# Recognizing an acidic face of a Prevent-host-death family protein

The target is a Prevent-host-death family protein from Actinomycetes, and the binder is a helical miniprotein of 65 residues.

Target sequence: MSPRLSHARPKWPYAHPSSQVRHVLEVLTLPRQAGADPWEAGMSAVHYDSYTEARAHLKDLLDAAEQGRVATVRRDSATTAVVDVKRLRHFLASIVPSRAQVVPEAGGWSVFIAGLPVSADGASFDEAITEMIDALREYAEDWQERLLNAPNHRDNWGLVQLISLSDDEQLRDWLVGAAR

Starting binder: GPDHIILAFDLEKESPEIREKILEFIELVKEWRDNGMDPREIRKAIREFSRFIRELDAEEARRAR

Modelled complex:
Amino acid sequence: MSPRLSHARPKWPYAHPSSQVRHVLEVLTLPRQAGADPWEAGMSAVHYDSYTEARAHLKDLLDAAEQGRVATVRRDSATTAVVDVKRLRHFLASIVPSRAQVVPEAGGWSVFIAGLPVSADGASFDEAITEMIDALREYAEDWQERLLNAPNHRDNWGLVQLISLSDDEQLRDWLVGAAR
Amino acid sequence: GPDHIILAFDLEKESPEIREKILEFIELVKEWRDNGMDPREIRKAIREFSRFIRELDAEEARRAR
């Protein structure tokens, strides 16, 4: 099991990880065990050591993921997790805060997220939010196609997952800061 | 108050070349505003510029690999 460490940058009341306006903030991988296979002894996790094994047990892998169990496949030097989309989205929404600022200005409303080159506007608040949803979806597509390795975008993986896994109503709720 | 949309650009994360383009654009926006350009046209331009900056960031990432 190869975990990814959480990424902590900003000062929160409890120092949780999040991206912020960078000028102020950015200056910043067994035994075991006698007698039993650790994957079988008292564990509910599902893990397959090869692509071939995983393919033979695909239903079990997917079922485990849907149940919320740890479900992983090792292929060569890489290990991949299969995760239920609803659970993942919920988690991401809880830890990727909307930093959207919605401000009135002459001729309408503007929406932006500091340090993210995505913005929108509208004649009304609701229109501006609708346009921002479209802009976020465009960003998420760009990210997956060509920005994922760009130094100033690669840390946006969580945001991109959240956008891609959310419907429009969920994104609207996320943008306006309402807990959902 | 200031044009809040311009705050979407994080200059410290951009290469010097791209940073310069952003600064030049910011000055252009100021000039447009001072000359009474329709605010809706200014906001449209800012969205198009944001898309352009993402294209440049992608291009630099390809060249660095």

The site spans target strands bearing F112, S119 and D121, a helix bearing E131, E138, Y139 and D142, and loops containing P117 and the stretch from R146 to H153. The binder meets it with its third helix and its N-terminal region. All structures and binding effects described here are computational predictions, not measurements.

## 1. E14K and R65L

Binder loop residue E14 hydrogen-bonds to target N152, and the terminal R65 rests against target N149. Under E14K and R65L, predicted affinity drops sharply. No reliable pose emerges. Lysine cannot accept a hydrogen bond as glutamate can, which may matter, but either swap could be responsible.

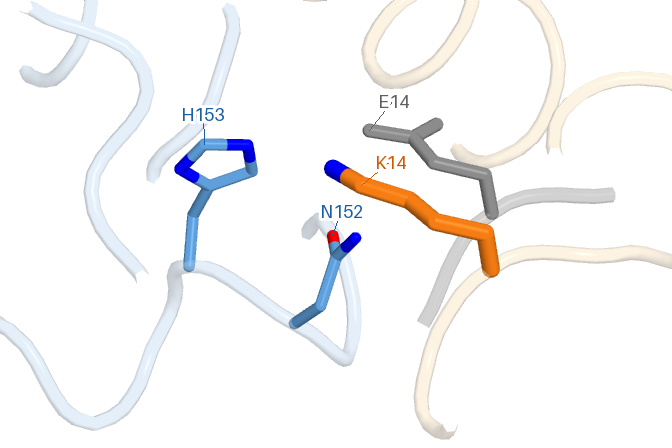
E14K beside target N152 and H153, with the old side chain gray, the new one orange and target residues blue. Throughout, dashed lines are the polar contacts of just the one model drawn; the discussion ignores those that don't recur across predictions.

## 2. H4Y and E12D

H4, in the binder's first helix, lies against target F112, while loop residue E12 has no lasting contact. Here H4Y and E12D keep predicted binding about steady. Y4 still meets F112 and D12 stays free, although binder A8 loses its backbone hydrogen bond to target G115. One aromatic ring apparently serves as well as another. The starting binder remains the best design so far.

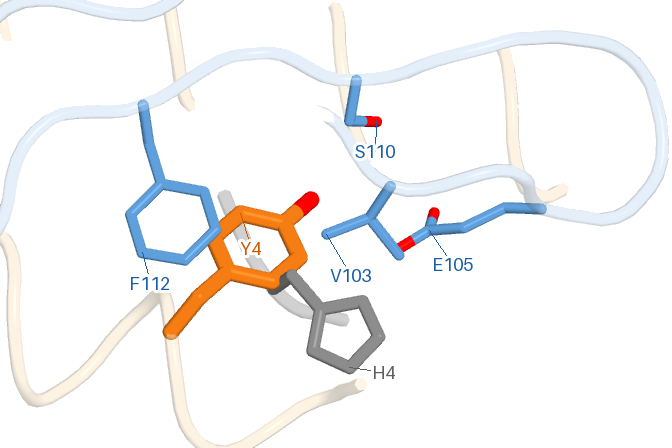
H4Y with target V103, E105, S110 and F112.

## 3. H4Y and A58E

The swap beside target F112 returns, paired with one at third-helix A58, which touches target R146. Carrying H4Y and A58E, the modelled complex appears far less stable than the best design so far. Its pose is uncertain. Since H4Y is tolerated in design 2, suspicion falls on A58E: glutamate may be too bulky here, despite the nearby arginine.

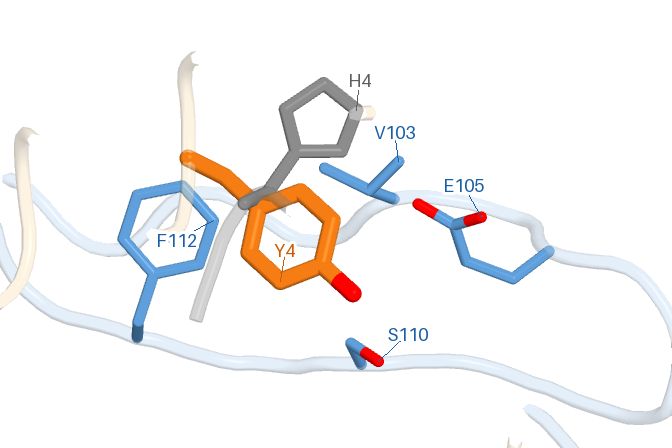
H4Y near target V103, E105, S110 and F112.

## 4. A8V and R54Q

Binder loop residue A8 makes backbone hydrogen bonds with target G115 and L116. Third-helix R54 forms salt bridges with target E138 and D142, hydrogen-bonds to the P117 backbone, and lies against P117, Y139 and L147. Once A8V and R54Q are introduced, the binder is predicted to be much weaker. It has no dependable placement. Shorter, neutral glutamine cannot reproduce the salt bridges, a likely cost, though valine may also contribute.

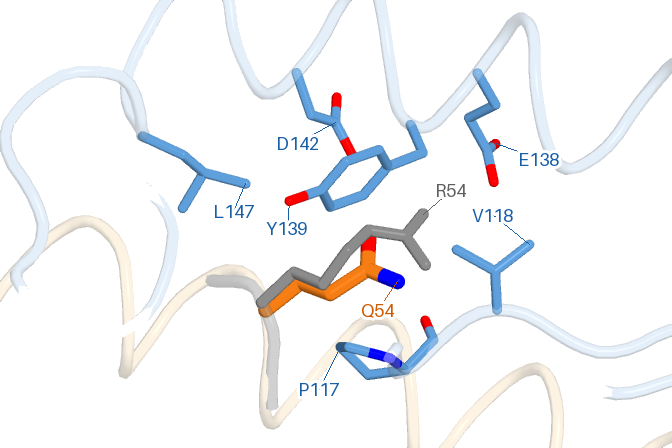
R54Q laid onto the earlier pose, among target P117, E138, Y139, D142 and L147.

## 5. R43L and A61E

In the binder's third helix, R43 forms a salt bridge with target D121, and A61 touches target A150. Due to R43L and A61E, the predicted interaction is undermined. The binding geometry is unresolved. Both swaps make the binder more negative, which plausibly suits this acidic site poorly.

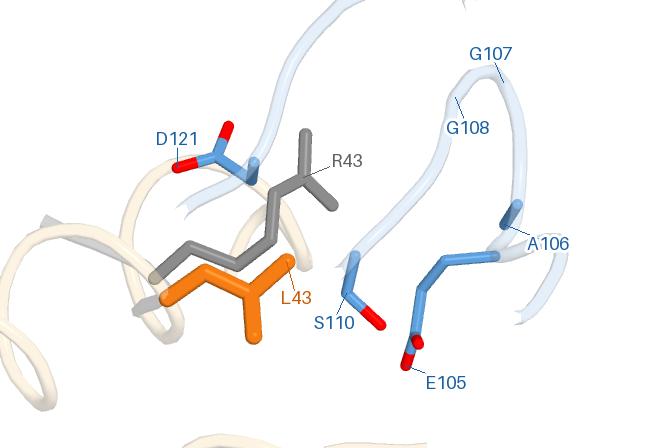
R43L near target E105, A106, S110 and D121.

## 6. E14D and P39A

Binder E14 hydrogen-bonds to target N152, and third-helix P39 only grazes target A106. Under E14D and P39A, computed affinity goes down. No convincing pose results. Aspartate keeps the charge but may fall short of N152, while losing proline could alter the start of the helix.

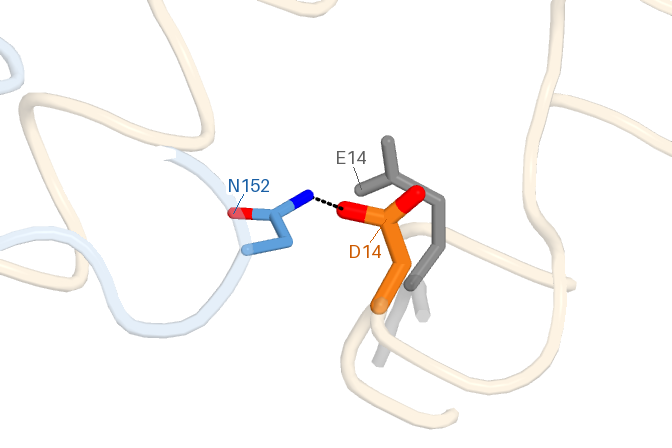
E14D beside target N152.

## 7. R47E and A58P

Third-helix R47 lies against target S119 and forms salt bridges with D121 and E131, while binder A58 touches target R146. Here R47E and A58P lower predicted binding greatly. The binder cannot be placed with confidence. Both swaps are plausible causes, since glutamate would face like charges and proline interrupts a helix's backbone hydrogen bonding.

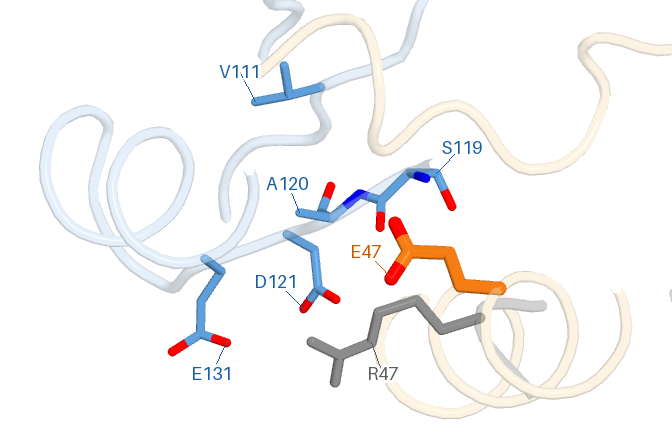
R47E laid onto the earlier pose, near target S119, D121 and E131.

## 8. A8E and R43E

Binder A8 bonds through its backbone to target G115 and L116, and binder R43 pairs with target D121. Carrying A8E and R43E, the predicted complex appears much less stable than the best design so far. There is no trustworthy pose. Repulsion between E43 and D121 is a natural explanation, although this design cannot separate the swaps.

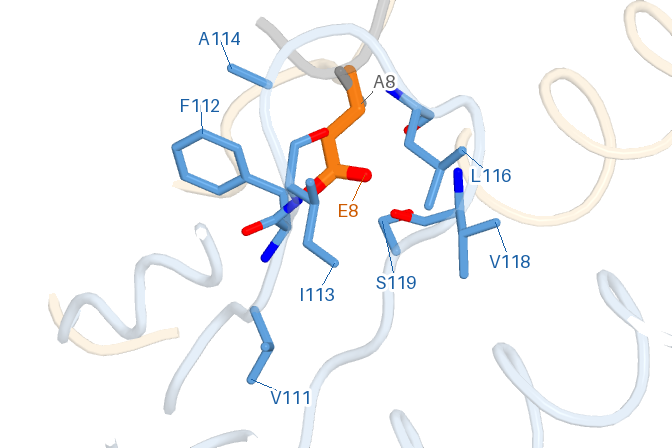
A8E laid onto the earlier pose, near target F112, A114, L116 and V118.

## 9. R43K and R54K

Binder R43 pairs with target D121, and binder R54 with target E138 and D142. Once R43K and R54K are introduced, the binder is expected to be far weaker. Its placement is again uncertain. Both charges survive, so at least one position seems to need arginine's reach or its flat guanidinium group, which can donate hydrogen bonds in several directions.

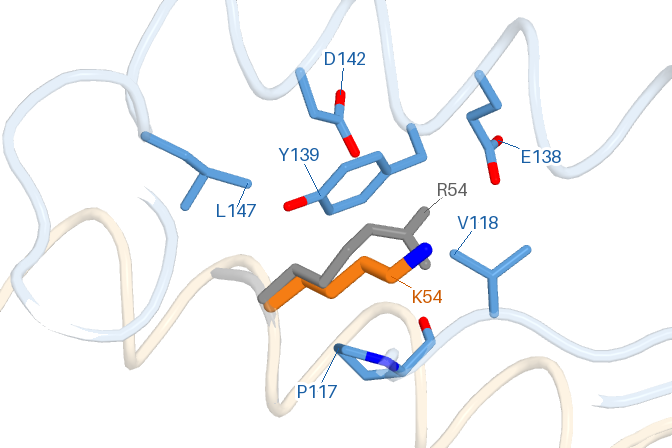
R54K laid onto the earlier pose, among target P117, E138, Y139, D142 and L147.

## 10. E14K and A61G

Binder E14 hydrogen-bonds to target N152, and binder A61 rests on target A150. Due to E14K and A61G, the modelled interaction is severely undermined. No settled pose is found. E14K is shared with design 1, which casts suspicion on it, but glycine also removes a methyl group and may loosen the helix.

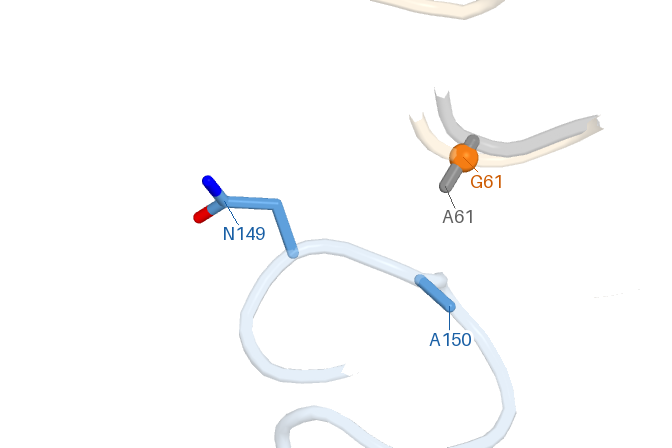
A61G laid onto the earlier pose, beside target N149 and A150.

## 11. I26R and S50H

I26, in the binder's second helix, makes no persistent target contact, and third-helix S50 touches target P117. Under I26R and S50H, predicted affinity rises greatly. H50 keeps the P117 contact and adds a hydrogen bond to target S119, while R26 stays out of the interface. Histidine's polar ring probably reaches further than serine, though R26 could help through overall charge or folding. This becomes the best design so far, and both swaps carry forward.

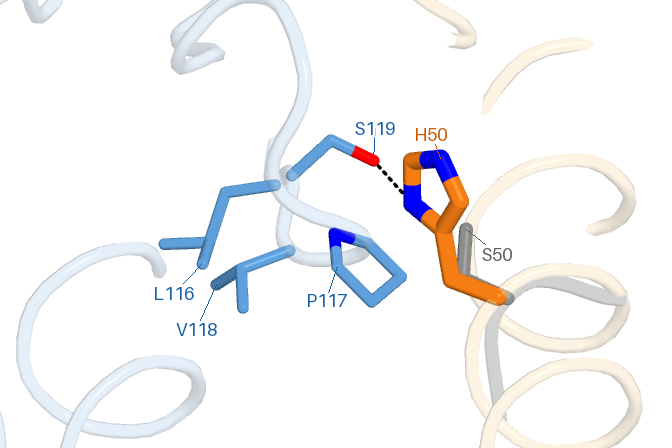
S50H with target L116, P117, V118 and S119.

## 12. K13R and D57L

Binder loop residue K13 rests against target N152. Third-helix D57 hydrogen-bonds to target N152 and H153 and also lies against H153. Here K13R and D57L lower predicted binding steeply relative to design 11. L57 still touches H153 without the hydrogen bonds, and R13 only brushes N152. The pose shifts, costing binder E14 its bond to N152 and binder R54 its contact with target L147. This polar loop seems to need hydrogen-bonding partners, which leucine's side chain cannot provide.

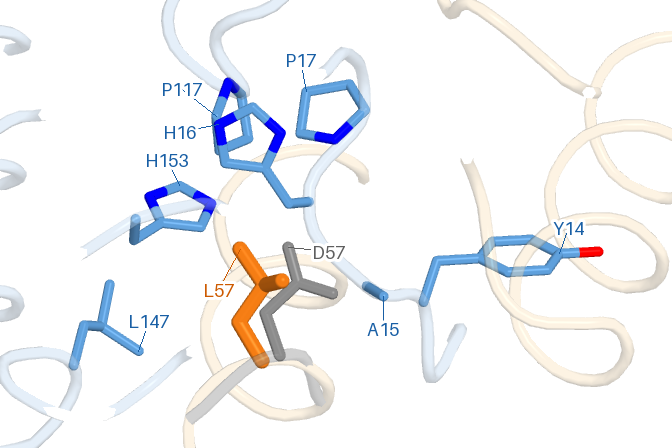
D57L with the old binder laid onto the new pose, near target P117, L147 and H153.

## 13. H4W and R43L

Binder H4 lies against target F112. In the best design so far, R43 forms salt bridges with target E105 and D121 and hydrogen-bonds to the A106 backbone. Carrying H4W and R43L, the computed complex appears far less stable. W4 hydrogen-bonds to E105 and touches target S110, F112 and S119, while L43 merely rests on target A120 and D121. The tryptophan contacts probably fail to offset the lost salt bridges, though the large ring could itself be disruptive.

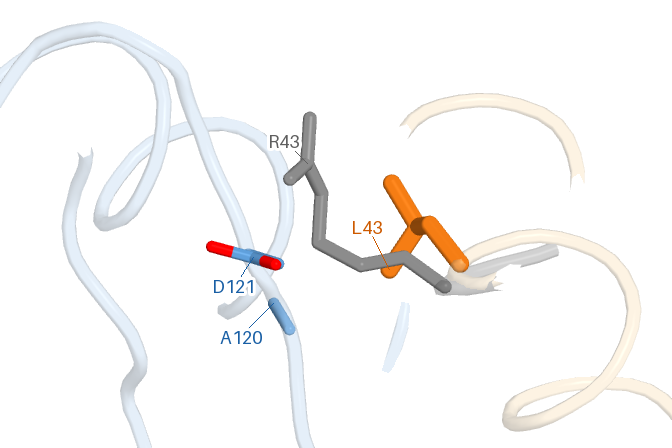
R43L with the old binder laid onto the new pose, beside target A120 and D121.

## 14. P2Y and D57S

Binder P2, in the N-terminal loop, skims target E105, and binder D57 bonds to target N152 and H153. Once P2Y and D57S are introduced, the binder is predicted to be weaker. Y2 settles against target V103 and F112, while S57 keeps only the N152 bond. Binder R43 loses its bonds to target A106 and D121, and binder R47 trades target E131 for D121 and S119. Losing H153 or rearranging these arginines could explain the decline.

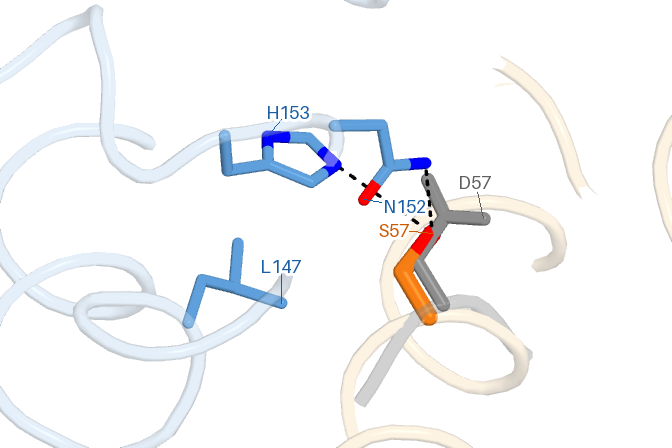
D57S with target L147, N152 and H153.

## 15. A8E and A58G

Binder A8 now makes a backbone hydrogen bond with target G115, and binder A58 touches target R146. Due to A8E and A58G, the predicted interaction is reinforced. E8 only grazes target A114 and G115, and G58 lightly touches R146 and L147. Elsewhere, binder P2 gains contact with target F112, and binder I5 with target A114. The swapped residues' own contacts do not explain the gain, which may reflect a closer fit of the N-terminal region. Both swaps are kept, and A8E's presence here points further to R43E as the problem in design 8.

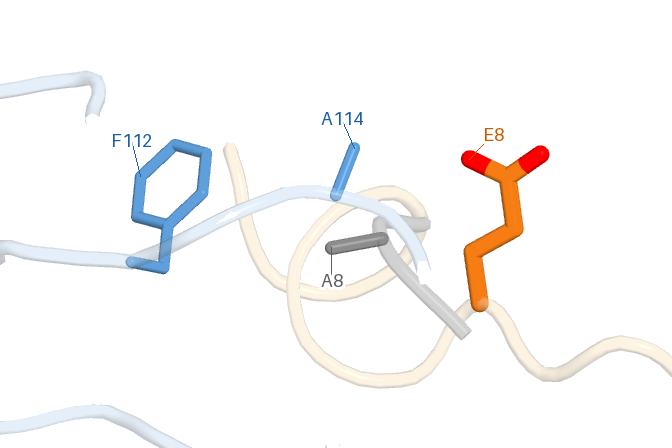
A8E near target F112 and A114.

## What the target asks of a binder

Design 15 is the best overall, carrying A8E, I26R, S50H and A58G. Its interface is modelled with confidence, and it is predicted to bind far better than the starting binder.

Final binder: GPDHIILEFDLEKESPEIREKILEFRELVKEWRDNGMDPREIRKAIREFHRFIRELDGEEARRAR

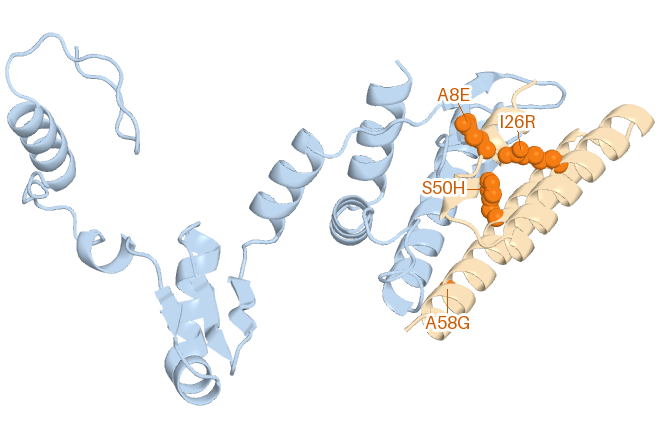
The final complex, with the target pale blue, the binder pale orange and side chains that differ from the start as orange spheres.

Because every design pairs its swaps, individual preferences remain inferences. The predictions favor a row of arginines on the binder's third helix: R43 facing target E105 and D121, R47 facing E131, R51 facing E138, and R54 facing E138 and D142. Among them, a polar ring at binder position 50 fits against target P117, V118 and S119.

At one end of the site, the predictions favor binder E14 and D57 as hydrogen-bonding partners for target N152, with D57 also reaching H153. Small side chains suit binder positions 58 and 61. At the other end, nonpolar binder P2, I5 and I6 cover target F112.

The predictions argue against neutralizing or reversing the interface arginines, and against assuming that lysine can replace them. They also discourage shortening E14 or D57, removing their acidic groups, and placing glutamate or proline at position 58.